# A minibinder on the surface of YtrA

The binder covered a patch of helices, strands and loops on YtrA, an HTH-type transcriptional repressor from Actinomycetota. This surface combined leucines and a tyrosine with polar residues and several arginines.

Target sequence: MLFRVDPASPQPLGDQIAASVRRALAEGTVTPGERLPSARSLADSLGVNLHTVLRGYQRLREEGLIELRRGRGAVVVDDPGTRGRAALLLKVRELVERARELGLTEDEVVGLVREGLA

Starting minibinder, 65 residues: MTLEEAKEIVEELLKDSPDLLEEFREMFEEMKPKNVEELYFYVVMYFQDEGLEEFEELYEEFEEQ

The predicted pose of the binder on its target:
Amino acid sequence: MLFRVDPASPQPLGDQIAASVRRALAEGTVTPGERLPSARSLADSLGVNLHTVLRGYQRLREEGLIELRRGRGAVVVDDPGTRGRAALLLKVRELVERARELGLTEDEVVGLVREGLA
Amino acid sequence: MTLEEAKEIVEELLKDSPDLLEEFREMFEEMKPKNVEELYFYVVMYFQDEGLEEFEELYEEFEEQ
Repeated sequence: MLFRVDPASPQPLGDQIAASVRRALAEGTVTPGERLPSARSLADSLGVNLHTVLRGYQRLREEGLIELRRGRGAVVVDDPGTRGRAALLLKVRELVERARELGLTEDEVVGLVREGLA
Repeated sequence: MTLEEAKEIVEELLKDSPDLLEEFREMFEEMKPKNVEELYFYVVMYFQDEGLEEFEELYEEFEEQ
């Protein structure tokens, strides 16, 4: 799995790290149960603060995409729905970014989603 | 267990490794974990490459929660 960060992007670096994992899961280039790099190894590889990687990994854990496995560290949740959930979360992040570019309020974004579910 | 009790457990496990103990304290202040589960995740992720026997004891202390 290749991670890339763009320090010139307005997106926080931790969010960019999380997006890389979501994309890899959605695209099927990472399989359920697969280990992520250690946080220190990834931080060294990317030239970012270790705490930045921890924030990105914690976000993924909160989203149910990775879990802590004894003796293995952070691993992709081994669940048939994980790829679909990652793909959905990736689209949600894209939606939010587009909404910000258009100047939409939170209520307007939620309204659009509700209309789509109808 | 409270967050402070969990913090003390980690500090006790690292007591003989002053450099790691200092790193833990700095990480704790920076990350500001909100609960024991977050603290556990950060500690494991931060120290997983150290190869510490303390991690086996850490897993047992926190996975029982």

All structures and binding effects described here were computed, not measured. Each round modified the best design so far, called the reference, and substitutions were carried forward only when they improved on it.

## Binder helix 3 and its neighbours

In round 1, F41Y+E63Q was predicted to be strongly detrimental to binding. Binder F41, in helix 3, had rested against target Y57, Q58 and R61, while E63, in helix 4, only grazed target R70. The variant could not be placed reliably, so its contacts offered no explanation.

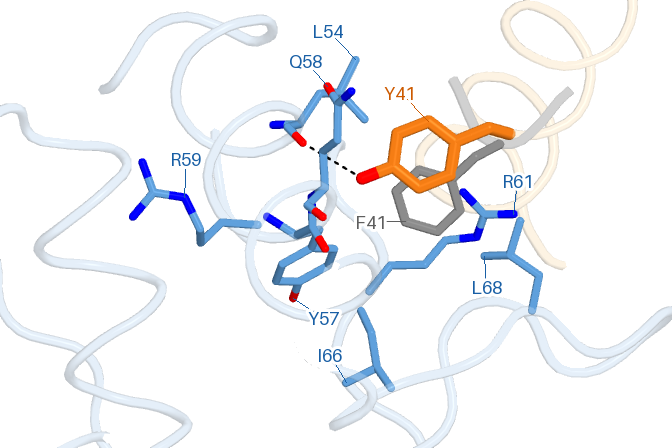
F41Y near target Y57, Q58 and R61, with the old side chain gray, the new one orange and target residues blue. In every panel, a dashed line is a polar contact in that particular model; the text follows the consensus of the predictions, so the two can differ.

Following Q48E+D49S in round 2, the target was expected to be bound about as well as by the reference. In helix 3, binder E48 stayed against target S38 and added a salt bridge to target R35, but S49 lacked the aspartate's hydrogen bond to S38. Binder E37 also lost its salt bridge to target R61. Gains and losses may have cancelled, and the pair was not kept.

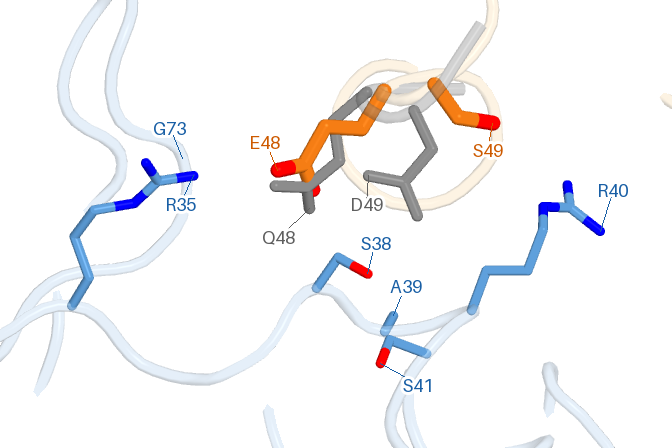
Q48E+D49S beside target R35, S38 and R40.

In round 3, F41Y+E60D greatly reduced predicted affinity. Binder Y41 kept the phenylalanine's partners, reached target L68 and hydrogen-bonded to the backbone of target Y57. In helix 4, D60 turned a glancing contact with target R70 into a salt bridge, but binder Y42 lost its packing against target L54. Both pairs containing F41Y had fared badly, casting suspicion on the added hydroxyl, although it was never tested alone.

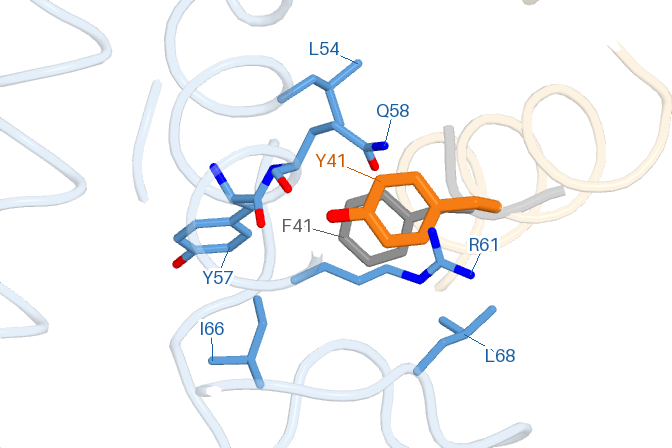
F41Y among target L54, Y57, Q58, R61 and L68.

With the binder carrying E38M+D49E in round 4, its affinity was predicted to fall steeply. M38, in helix 3, removed a negative charge near target E62 but gave up most of the contact with target Q58. Binder E49 preserved the hydrogen bond to target S38, while Y46 lost its backbone hydrogen bond with target R40. Either substitution could have been responsible.

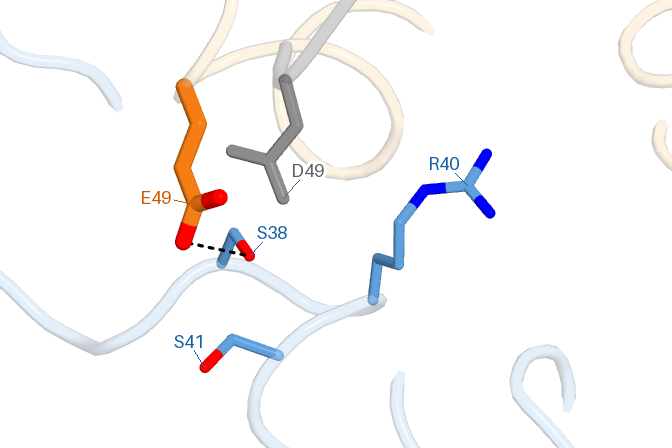
D49E beside target S38, R40 and S41.

## The target's arginines and nonpolar patch

Applied in round 5, E56L was predicted to be detrimental to binding. Binder E56, in helix 4, had formed a salt bridge with R70 in a target loop, whereas leucine found no lasting partner. New contacts elsewhere, including a salt bridge from binder E50 to target R40, apparently did not compensate.

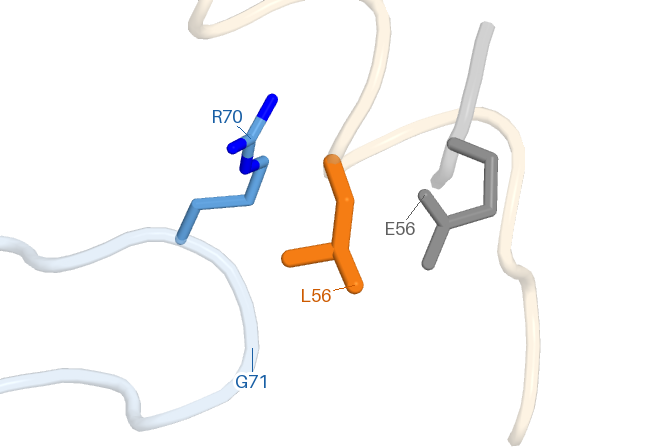
E56L near target R70 and G71.

After M31L in round 6, modelled binding was about the same as for the reference. Both side chains, projecting from binder helix 2, lay against target H51, L54 and R55. Leucine, similarly sized and nonpolar, seemed to do the same job, and the reference retained methionine.

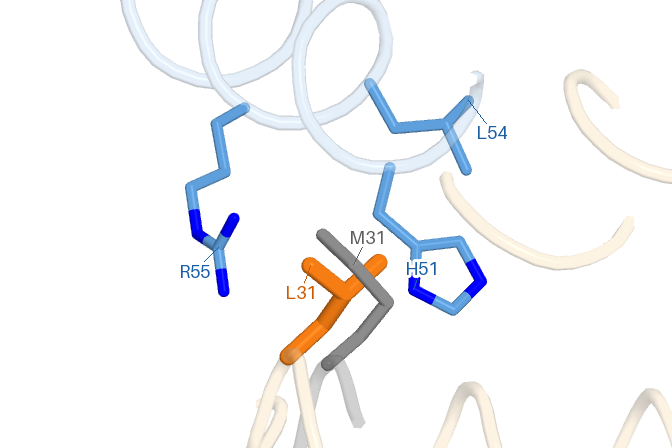
M31L against target H51, L54 and R55.

The E37Y+E60D substitutions of round 7 reduced predicted affinity. Binder Y37, in helix 3, still leaned on target R61 but could not reproduce the glutamate's salt bridge. Binder D60 again paired with target R70. The lost charge pair may have been worth more than the new one, though neither substitution was isolated.

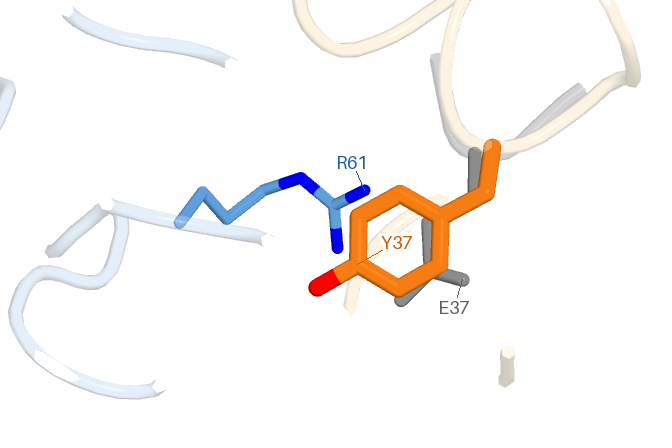
E37Y beside target R61.

When the binder carried E30R in round 8, its computed affinity fell sharply. Binder E30, in helix 2, had packed against target H51 and held target R55 through a salt bridge and a backbone hydrogen bond. No dependable bound arrangement emerged for the variant, so repulsion between the two arginines was only a plausible inference.

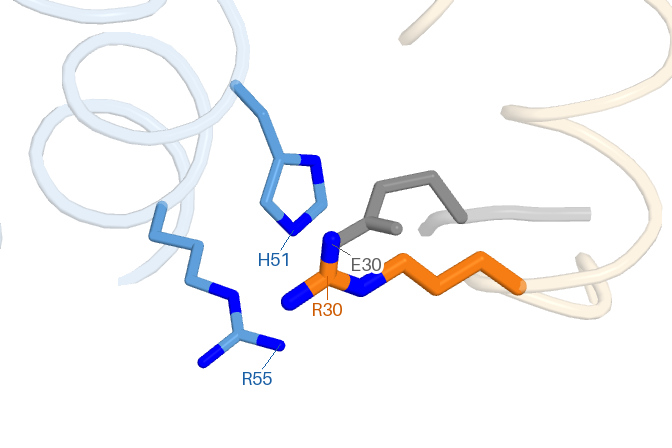
E30R near target H51 and R55.

In round 9, E30Y+Y59M was predicted to harm binding. Binder Y30 kept the packing with target H51 and the backbone hydrogen bond with target R55, but not the salt bridge. In helix 4, M59 gave up the tyrosine's contact with target R70, and binder E56 lost its bridge to that arginine. Gains elsewhere, including a backbone hydrogen bond between binder M45 and target A39, seemed insufficient to cover losses at two sites.

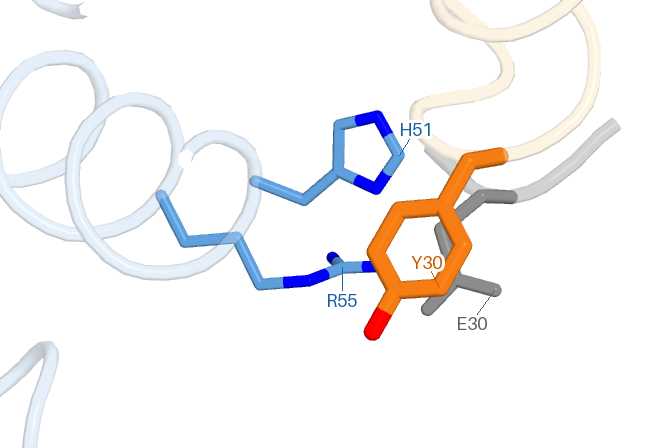
E30Y beside target H51 and R55.

Following M45K in round 10, the target was expected to be bound far more weakly than by the reference. Binder M45, in helix 3, had nestled among target L54, Y57 and A74. The variant's position on the target was uncertain, but burying a charge in such nonpolar surroundings would probably be costly.

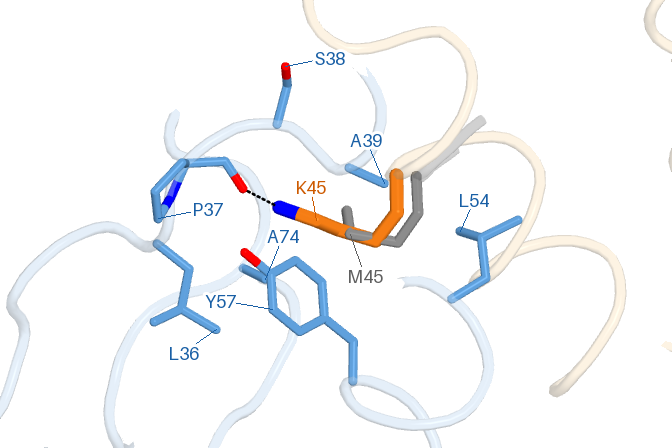
M45K among target L54, Y57 and A74.

The E56Y substitution of round 11 greatly reduced predicted affinity. It removed the binder carboxylate that paired with target R70, and no convincing complex was obtained. Like E56L, it suggested that the charge mattered, although the contacts could not explain why tyrosine cost more.

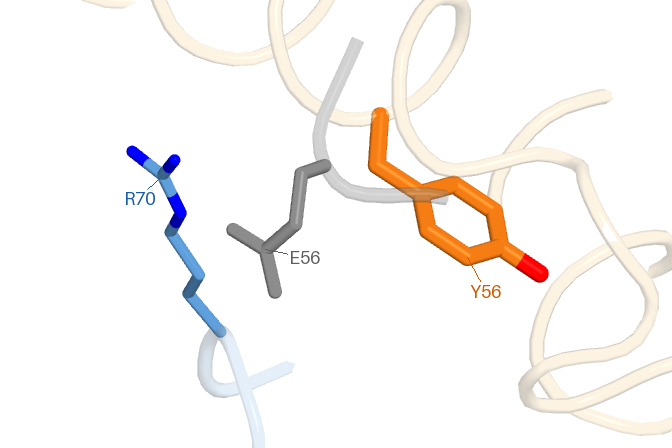
E56Y near target R70, with the variant laid onto the earlier design's pose.

With E30N in round 12, the binder's affinity was predicted to drop steeply. Asparagine can form hydrogen bonds but has no charge to offer target R55. This fitted a preference for an acid at binder position 30, though the variant's placement was too uncertain to trace new contacts.

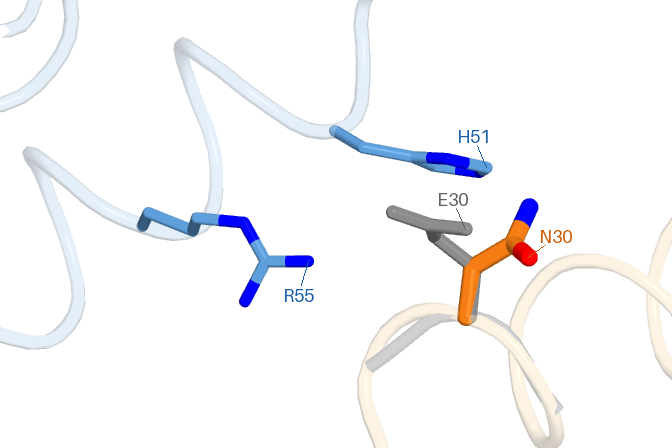
E30N near target H51 and R55, with the variant laid onto the earlier design's pose.

## Around target R40, H51 and L54

Applied in round 13, E23P was predicted to be neutral for binding. Binder E23, in helix 2, had only brushed target R40, and proline made no persistent contact. Binder M27 settled against target H51, while E37 lost its salt bridge to target R61. Proline often disturbs helices, but no net cost was evident here. It was not carried forward.

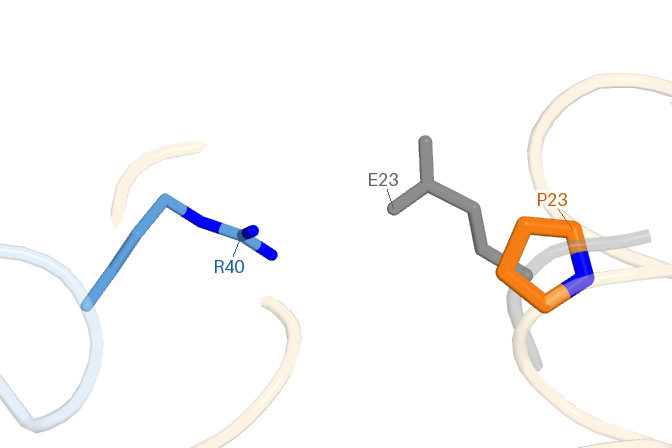
E23P near target R40.

After Y42W in round 14, modelled binding was far worse than for the reference. Binder Y42, in helix 3, had packed against target L54 and Q58, yet the larger tryptophan scarcely met either. Binder E30 gained a hydrogen bond to target H51 but lost its links to target R55, suggesting that the bulky ring unsettled its neighbours.

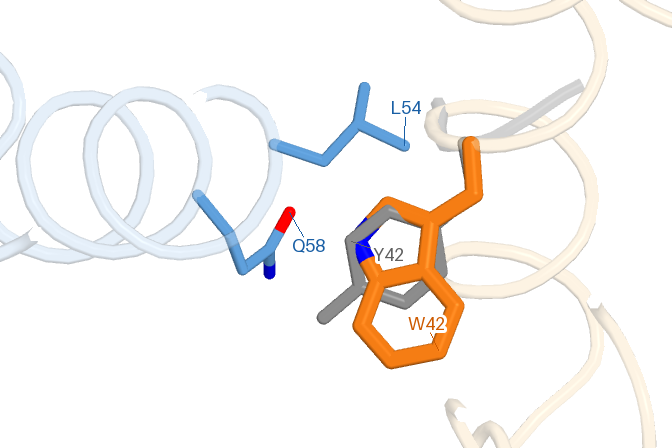
Y42W beside target L54 and Q58.

The E30D substitution of round 15 enhanced predicted affinity. Binder D30 retained the glutamate's contacts, including the salt bridge to target R55, and added a hydrogen bond to target H51. Binder M27 also came to rest against that histidine. Shortening the side chain by one methylene while keeping its charge probably let helix 2 fit more snugly. This design became the reference.

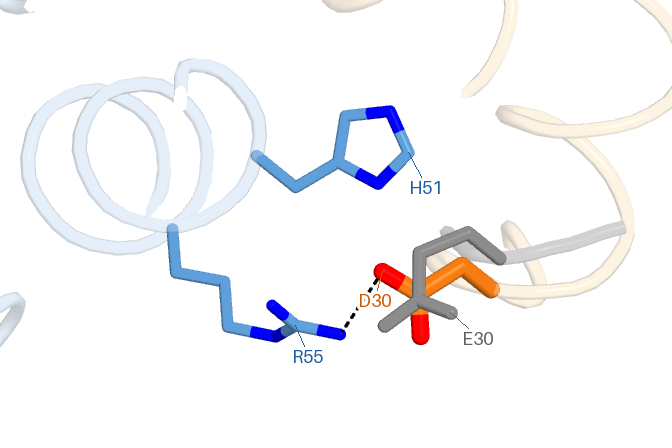
E30D beside target H51 and R55.

When the new reference carried M27A+E56M in round 16, its computed affinity fell sharply. Binder A27, in helix 2, no longer reached target H51, and M56 made no stable contact in place of the bridge to target R70. Binder D30 also lost its hydrogen bond to H51 and its bridge to target R55, and D49 its hydrogen bond to target S38. The damage could not be apportioned between the substitutions.

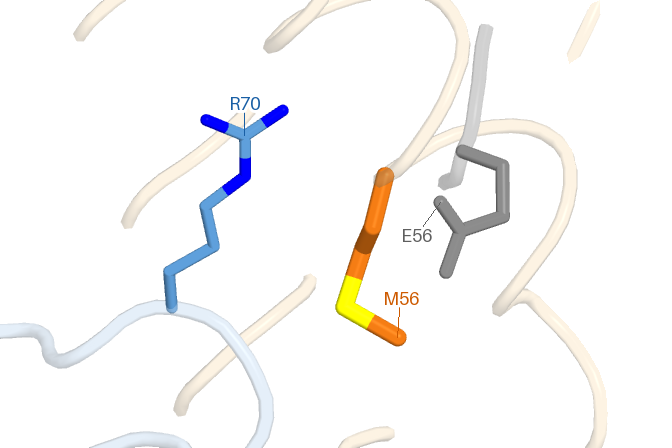
E56M near target R70.

In round 17, Y42K was predicted to be strongly detrimental to binding. Binder K42 kept contact with target Q58 but not L54, and target R55 lost its backbone hydrogen bond with binder D30 and its packing with M31. Together with Y42W, this suggested that the site suited tyrosine's particular size and shape.

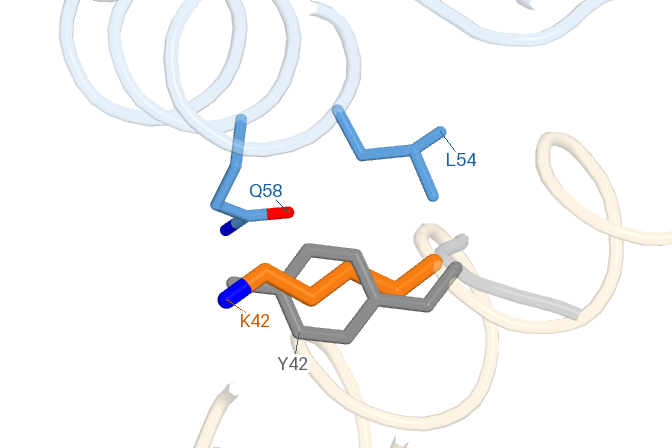
Y42K beside target L54 and Q58.

Following M31L+Y46L in round 18, the target was expected to be bound better than by the reference. Binder L31 kept the methionine's partners. In helix 3, L46 retained the backbone hydrogen bond with target R40 and the packing against target L50 and L54, but relinquished target H51. Binder E23 gained a salt bridge to R40. The earlier neutrality of M31L pointed toward Y46L, perhaps a better fit against the target's leucines, but that comparison predated E30D. Both substitutions were kept.

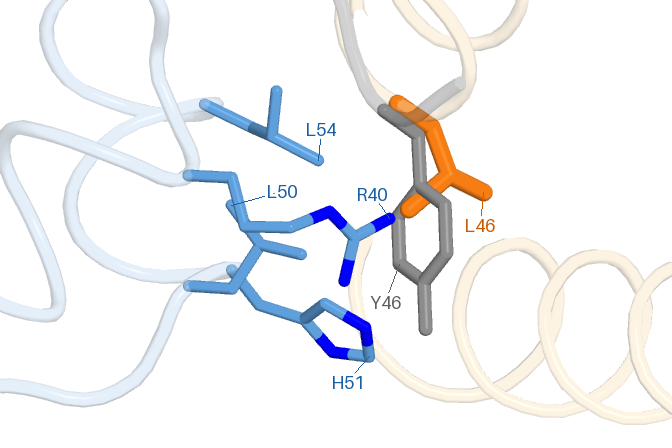
Y46L among target R40, L50, H51 and L54.

## The whole interface

The best design, E30D+M31L+Y46L, had a confidently modelled interface and was predicted to bind far better than the start.

Final sequence: MTLEEAKEIVEELLKDSPDLLEEFREMFEDLKPKNVEELYFYVVMLFQDEGLEEFEELYEEFEEQ

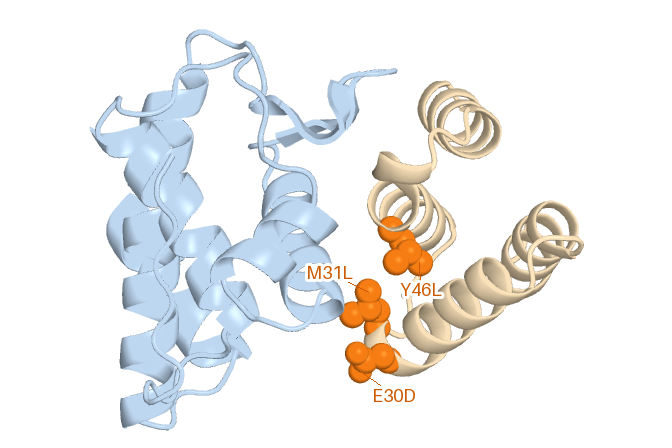
The final complex, with the target pale blue, the binder pale orange and side chains that differ from the start shown as orange spheres.

The predictions favored a nonpolar centre on the binder: phenylalanine at 41, tyrosine at 42 and methionine at 45, together covering target L54, Y57, Q58 and L68. Leucine or methionine served at binder position 31, and leucine at 46 was favored in combination with L31.

Around this centre, the predictions favored acids facing the target's arginines and histidine. The clearest case was aspartate at binder position 30, although the final model retained its contacts with target H51 and not those with R55. Glutamate was preferred at 56, where it finally lay against target R70 and hydrogen-bonded to the backbone of target G71. Binder E23, E37 and E60 bridged to target R40, R61 and R70, respectively.

The predictions argued against removing the acid at binder position 30 or 56, placing lysine at 42 or 45, enlarging 42 to tryptophan and, less certainly, adding a hydroxyl at 41.